# Nanobody mutations at the interface with a Bacillaceae ABC transporter

The target was an ABC transporter from Bacillaceae, possibly a single domain of it: MKPLHEVFHNWQEKLDQDEWYFGHFFEEITTSMTSEEAFQYIPVVIQELVKLRNGFLIGEMVDFLHAVYEVANTTEIHPVLIQEKENLEGIIRKFWDEYSQQAFSEFKKSLRWK

Starting nanobody, numbered sequentially along the chain: QVQLVESGGALVQPGGSLRLSCAASGFTVSRRNMRWYRQAPGKEREWVAGISRRGGSTSYEDSVKGRFTISRDDARNTVYLQMNSLKPEDTAVYYCAAGFFGVSRDVSGFHYWGQGTQVTVSS

Computed backbone of the complex, before any changes:
């Protein structure tokens, strides 16, 4: 399994050449995951998400987080989300992007997470 | 509560046109790859057309290129399939599906599906 952080390497050039770049990368990670493996992967996603300083990439990673949660097939809020909530809300506010804001709101709603 | 509801299926003569609608609730359609699949009696469900998350790039199965157009109306949270120059071979139940990544044309990776709408092309 390739490291998640590699998705960001030259991402703009890769996306310009392949509109499916993020989809290919993320699908390769999730395709073989069980529900339990997906839930255990949430901290890995959060570790990378909190480092982002680009609104577009934040939106992509919030969608990926949401997709991993769909594979996990649960509404259980992982402890790492509780620990990092203020940090997550902070980066989404600071590096504001209409898409990423909407994506995070919908993600929280899917878990009934205030 | 995520839900997809297809509508617009009907009986139509060869050469006719139909527009199918897929109304989504519980999520914003631009946040998911949206696709139309179809299934004829006794056949496997096959991919027809797709519109990508965020950027809205469209793609089509070879047999429908130039005849079918997928589109997305973010304000109505609805995806459409405009079907022109219909042929008897297009007869099938048409399904709308949503998924975050699903770059393959099979049904894997698509989490939400509608109930389907029947399209029948017959003289």
């Amino acid at each position: 399994m390739k490291p998640l952080h590699e998705v960001f390497h030259n991402w703009q050039e890769k996306l310009d050449q392949d509109e499916w770049y993020f989809g290919h990368f993320f699908e390769e990670i999730t395709t073989s995951m069980t529900s339990e493996e997906a839930f255990q992967y949430i901290p890995v996603v959060i570790q990378e998400l909190v480092k982002l300083r680009n609104g577009f990439l934040i939106g992509e990673m919030v969608d990926f987080l949401h997709a991993v949660y769909e594979v996990a097939n649960t509404t259980e809020i992982h402890p790492v989300l509780i620990q990092e909530k203020e940090n997550l809300e902070g980066i989404i506010r600071k590096f504001w992007d209409e898409y990423s804001q909407q994506a995070f709101s919908e993600f929280k709603k899917s878990l009934r997470w205030k | 509560q995520v839900q997809l509801v297809e509508s617009g299926g009907a009986l139509v003569q060869p050469g006719g046109s139909l527009r199918l609608s897929c109304a989504a609730s519980g999520f914003t359609v631009s946040r998911r790859n949206m696709r139309w699949y179809r299934q004829a009696p006794g056949k496997e469900r096959e991919w027809v057309a797709g519109i990508s998350r965020r950027g809205g790039s469209t793609s089509y199965e070879d047999s429908v290129k130039g005849r079918f157009t997928i589109s997305r109306d973010d304000a109505r949270n609805t995806v459409y399939l405009q079907m022109n120059s219909l042929k008897p071979e297009d007869t099938a139940v048409y399904y709308c599906a949503a998924g975050f990544f699903g770059v393959s044309r099979d049904v894997s990776g698509f989490h939400y599906w509608g109930q389907g709408t029947q399209v029948t092309v017959s003289s």

All structures and effects on binding described here were predicted by computation, and none was measured.

## CDR1 and CDR3 contacts

The first mutant, F27R/S104H, changed two binder residues that only grazed the target, F27 at E106 and S104 at E27. It ranked far worse than the starting design. R27 hydrogen-bonded to target H66, and H104 to target H24 and E27, but binder T28 lost its hydrogen bonds to E106 and binder R31 its bond to H66. The new contacts may have come at the expense of more useful ones.

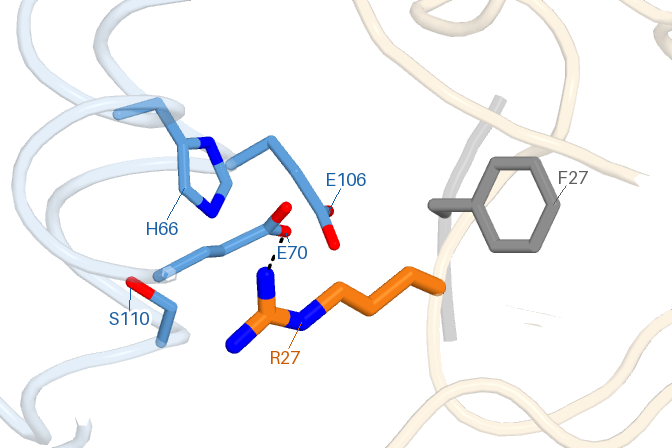
F27R near target H66, E70 and E106, with the old side chain gray, the new one orange and target residues blue. Throughout, dashed lines are the polar contacts of just the one model drawn; the text follows the consensus of the predictions, so the two can differ.

In T28S/F100L, the original threonine had hydrogen-bonded to target Q102 and E106, and the phenylalanine had rested against D63, H66, A67 and E70. Predicted affinity was much lower. S28 only brushed E106, and L100 retained just H66 and A67. Leucine probably covered this helix less well than the ring, although the mutations were not separated.

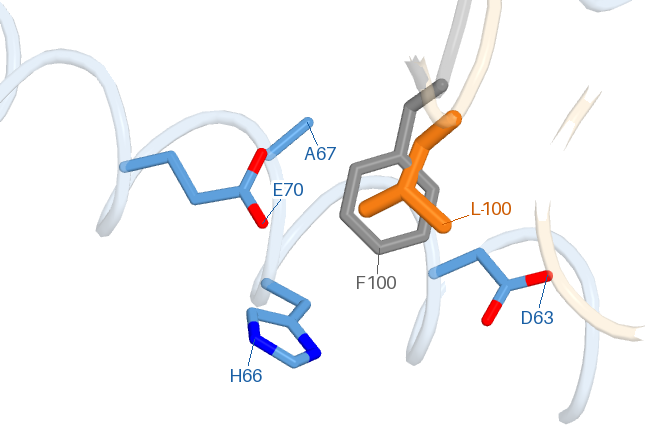
F100L beside target D63, H66, A67 and E70.

## Around the acidic patch

R54H/S57Y altered CDR2, where binder S57 hydrogen-bonded to target E19. Binder R54 formed salt bridges with E60 and D97, lay against F56 and Y99, and bonded to the F56 backbone. The mutant was a far poorer predicted binder and could not be placed reliably on the target. Histidine, shorter and mostly neutral, would be unlikely to sustain those salt bridges.

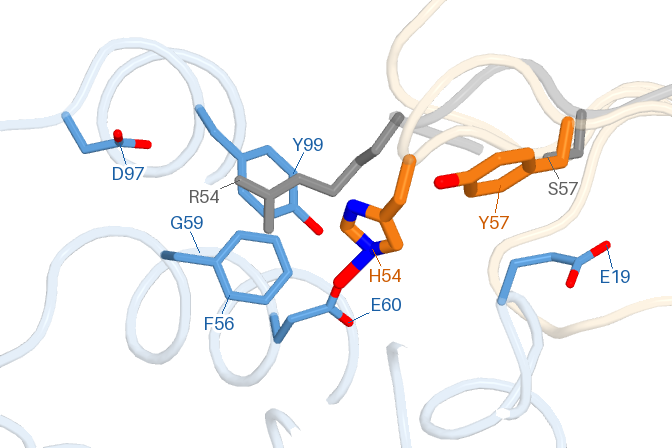
R54H/S57Y with target E19, F56, E60, D97 and Y99.

T28L/R54N/G102K/S104R replaced the same arginine, the threonine bonded to target Q102 and E106, and two CDR3 residues at the fringe of target E27. The set was predicted to impair binding severely. No dependable pose emerged, so the loss could not be traced to any one mutation.

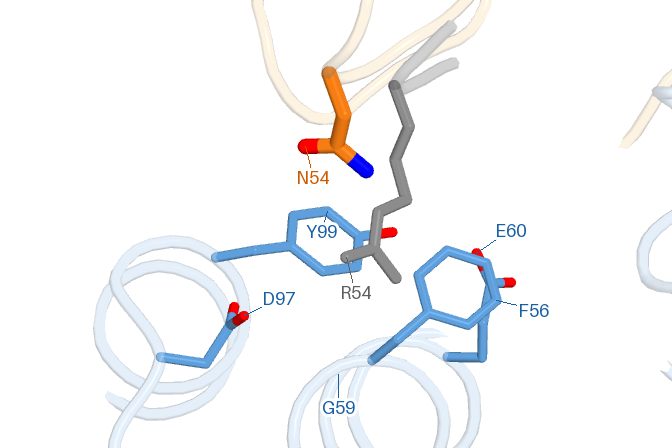
R54N with target F56, E60, D97 and Y99.

R31V/Y112K removed a tyrosine lying against target E70 and an arginine that paired with D63 and E106, bonded to H66 and contacted Y99 and A103. It ranked far worse, and its binding mode was uncertain. Valine lacks the reach and charge to span the two acidic residues, which plausibly contributed.

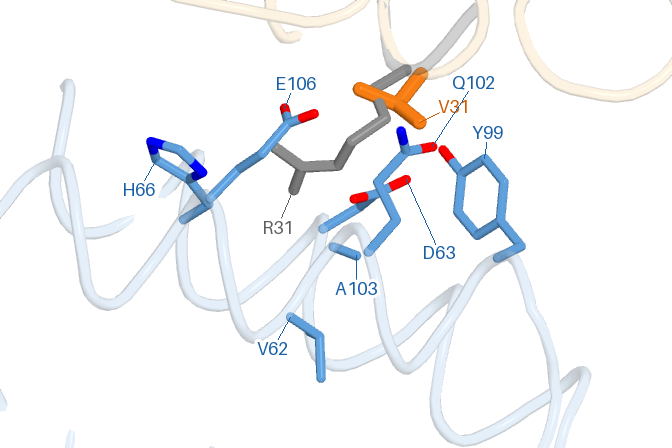
R31V, overlaid on the earlier design's pose, with target D63, H66, Y99 and E106.

## CDR3 and the flanking contacts

Before F101M/G102Y, binder F101 nestled among target G23, F26, E27, F64 and A67, while G102 skimmed E27. Predicted affinity was lower for the mutant. The pose shifted, with M101 meeting D63 and A67, Y102 meeting G23, and binder V103 losing its packing against W20, G23 and H24. Either removing the ring at 101 or adding one at 102 could have displaced the loop.

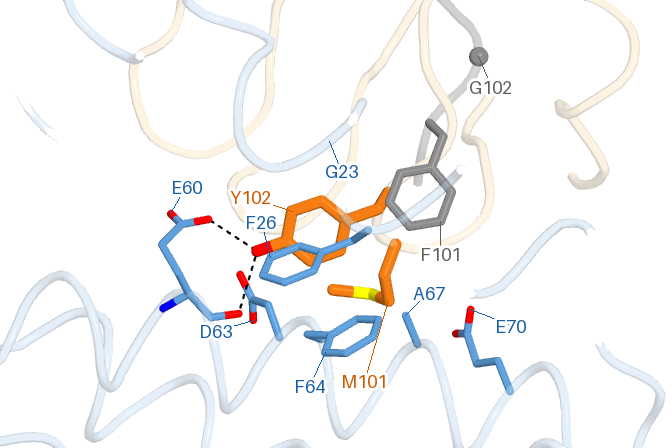
F101M/G102Y near target G23, F26, D63 and A67, with the old binder overlaid on the new pose.

S30I/H111R changed residues that made only marginal contact with target Y99 and E70, respectively. The pair was predicted to improve binding and replaced the starting design as the incumbent. I30 packed against Y99, while R111 lay along E70 and hydrogen-bonded to its backbone. Both longer side chains appeared to add contact without disturbing the core.

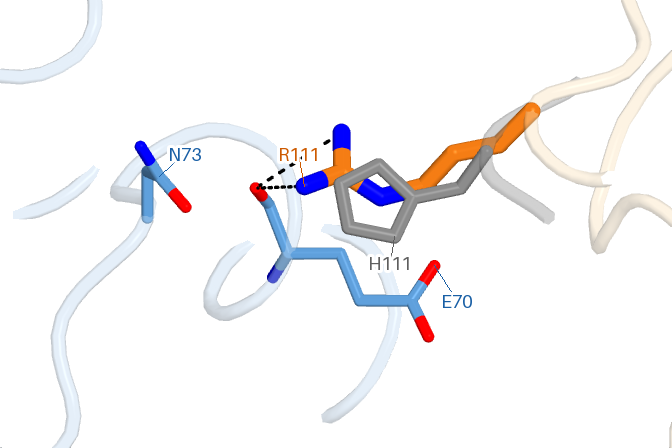
H111R beside target E70 and N73.

I30F/R31K/R54W/Y112F exchanged the residues packed against target Y99 and E70, along with the arginines bridging D63 and E106 (R31) and E60 and D97 (R54). The result was a much poorer predicted binder than the incumbent, with no reliable placement. Lost charge at 54 was one possible cause among several.

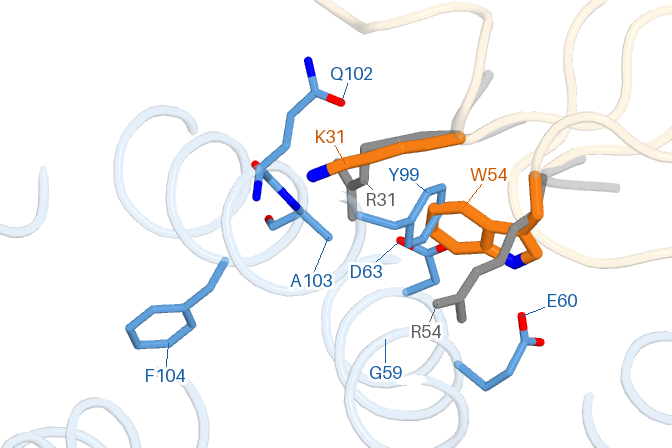
R54W and R31K, overlaid on the earlier design's pose, with target E60, D63 and Y99.

T28S/G102A made two small changes, where T28 bonded to target E106 and G102 lightly touched W20 and E27. It ranked better and became the incumbent. S28 hydrogen-bonded to Q102 and E106. A102 made little contact itself, but neighbouring binder F101 traded E27 for G23 and D63, perhaps because alanine restrained the loop. Serine's acceptance here pointed to F100L as the likelier liability in T28S/F100L.

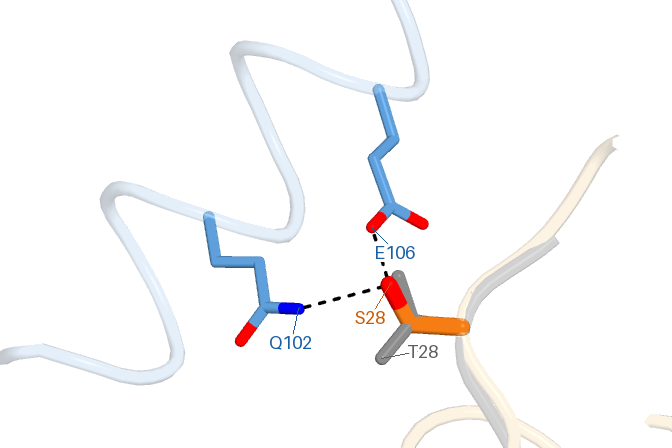
T28S with target Q102 and E106.

## CDR2 and neighbouring positions

R54E/A102L reversed the charge facing target E60 and D97 and enlarged the alanine at the edge of E27. Predicted affinity was far lower, and no trustworthy pose was obtained. Repulsion between E54 and the acidic patch seemed likely, though crowding by leucine could not be excluded.

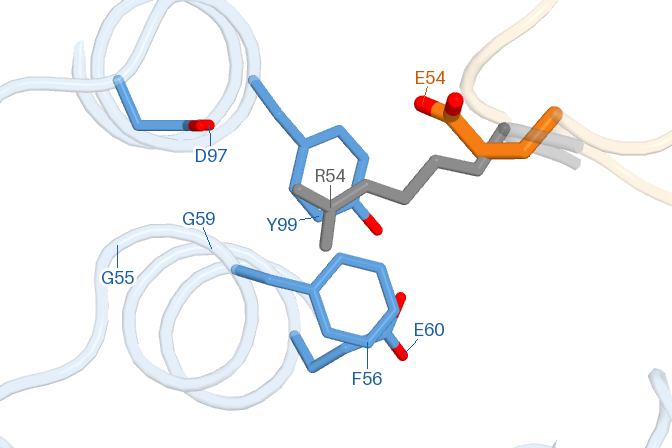
R54E with target F56, E60, D97 and Y99.

R53H/R54W replaced both CDR2 arginines, which shared target E60 and also paired with D63 and D97, respectively. This mutant ranked far worse. Its position on the target was unresolved, consistent with a need for positive charge in this loop.

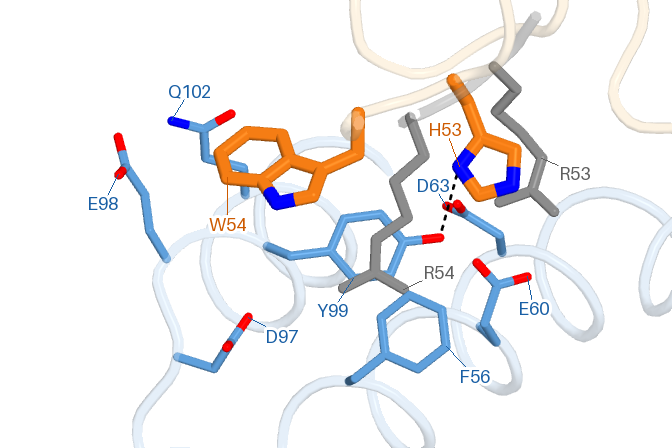
R53H/R54W with target F56, E60, D63 and D97.

In N33G/S52I/R53K/Y112F, the first two residues had flanked target W20, R53 had paired with E60 and D63, and Y112 had grazed E70. The combination was predicted to impair binding. K53 kept both salt bridges and I52 contacted E19 and W20, but binder G33 and V103 no longer packed against W20. Poorer enclosure of that tryptophan may have been responsible.

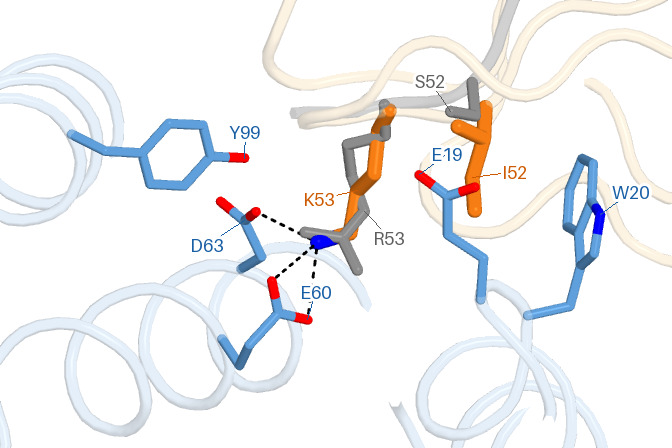
R53K and S52I with target E19, W20, E60 and D63.

F27Y/I30N/R35G/Y112K changed the isoleucine against target Y99 and residues loosely touching E106 (F27), W20 (R35) and E70 (Y112). It was a poorer predicted binder. N30 hydrogen-bonded to Q102 instead, and the other new residues had no stable contact. Binder S28 and V103 also lost backbone hydrogen bonds, suggesting that CDR1 and CDR3 had both loosened.

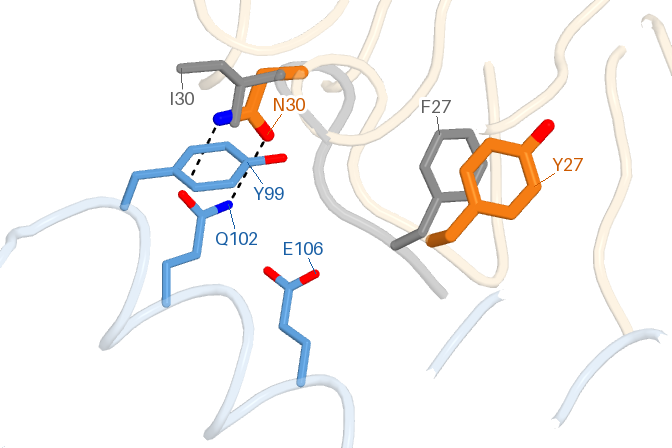
I30N and F27Y near target Y99, Q102 and E106.

F27T/I30L/S52T/R111K involved residues that, in order, brushed target E106, lay against Y99, lay against W20 and formed a salt bridge with E70. Predicted affinity was essentially unchanged, and the incumbent stayed. T52 kept W20 and K111 kept the bond to the E70 backbone, but the salt bridge, the close packing on Y99 and some binder S28 hydrogen bonds were lost. The contacts did not explain why this cost so little.

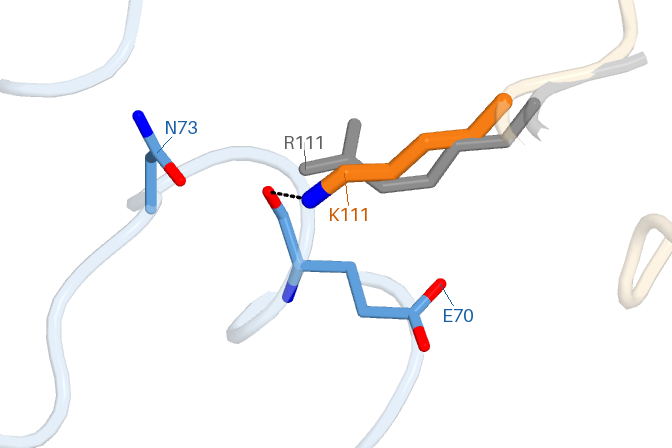
R111K beside target E70 and N73.

S52R/S57G/F101V/R111K replaced the serines contacting target W20 and E19, the ring set among G23, F26, D63, F64 and A67, and the arginine paired with E70. It was predicted to impair binding greatly. R52 packed against E19 and W20, but G57, V101 and K111 made only glancing contacts. Because R111K had been tolerated in another combination, valine's failure to fill the ring's site was a likelier cause, though the CDR2 changes may have contributed.

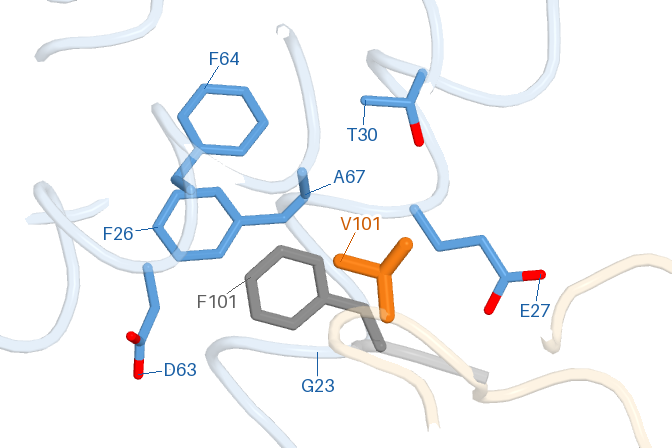
F101V with target G23, F26, E27, F64 and A67.

## Rim and centre of the site

G55L/G99A/V107P/F110M changed four binder residues, none in stable contact with the target. Predicted affinity was higher, and all four were carried into the new incumbent. L55 just reached target F56 and binder F101 regained E27, while the other three stayed out of contact. These small differences did not clearly explain the gain, which may have reflected better-organized loops.

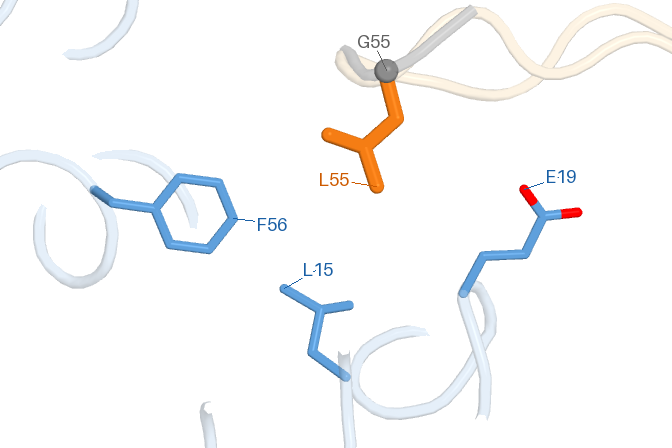
G55L near target L15, E19 and F56.

L55K/V103Y exchanged the leucine near target F56 and the valine lying across W20, G23 and H24. The mutant ranked about level with the incumbent and was not retained. K55 formed a salt bridge with E19, while Y103 kept W20, H24 and the backbone hydrogen bond to E27 but lost G23. The effects may have cancelled, or both may have been small.

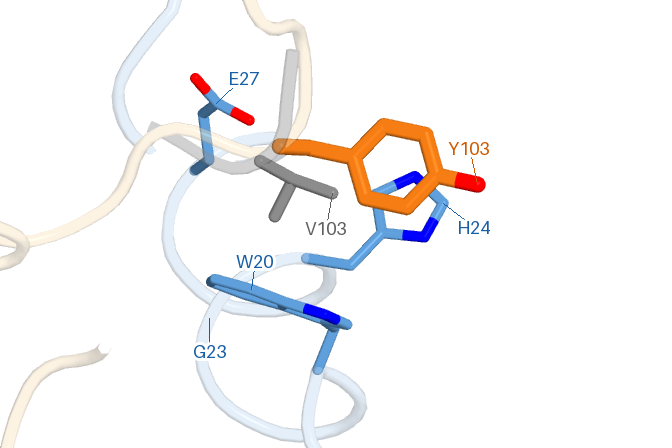
V103Y with target W20, G23, H24 and E27.

S28V/F100N removed the hydroxyl bonded to target Q102 and E106 and the ring spanning D63, H66, A67 and E70. A far poorer predicted binder resulted. V28 merely packed against E106, N100 offered only a hydrogen bond to E70, and binder R111 lost its bond to the E70 backbone. As with F100L, a smaller side chain probably left the helix poorly covered, though the lost bonds at 28 could also have mattered.

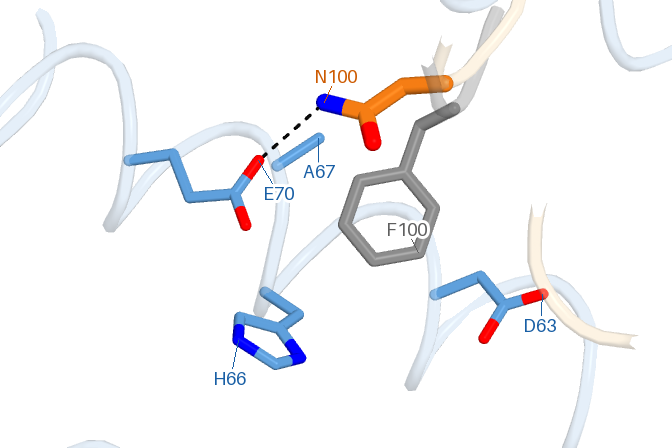
F100N beside target D63, H66, A67 and E70.

## The interface as a whole

The best design carried T28S/S30I/G55L/G99A/G102A/V107P/F110M/H111R. It ranked far better than the starting nanobody, and its interface was predicted with confidence.

Final sequence: QVQLVESGGALVQPGGSLRLSCAASGFSVIRRNMRWYRQAPGKEREWVAGISRRLGSTSYEDSVKGRFTISRDDARNTVYLQMNSLKPEDTAVYYCAAAFFAVSRDPSGMRYWGQGTQVTVSS

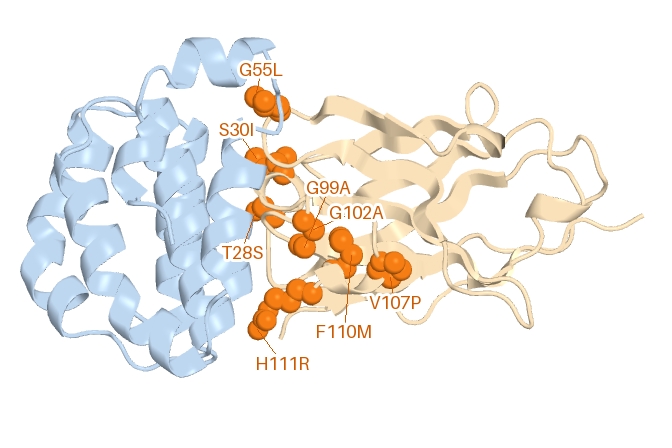
The final complex, with the target pale blue, the binder pale orange and side chains that differ from the start as orange spheres.

Because mutations always came in groups, preferences at single positions remained inferences. The predictions favored long, positively charged binder side chains against this acidic surface: R31 at target D63 and E106, R53 at E60 and D63, R54 at E60 and D97, and R32 and R111 at E70. They also favored aromatic rings at binder 100 and 101, covering the helical surface around target A67, and packing around target W20 by binder N33, S52 and V103.

At the rim, the better-ranked designs had a small hydroxyl-bearing residue at 28 for target Q102 and E106, an aliphatic residue at 30 for Y99, and potentially stiffening replacements such as alanine and proline in CDR3. The predictions disfavored combinations that removed the positive charge at 31 or 54, replaced either ring with a smaller side chain, uncovered target W20, or added peripheral contacts while breaking the CDR1 hydrogen bonds.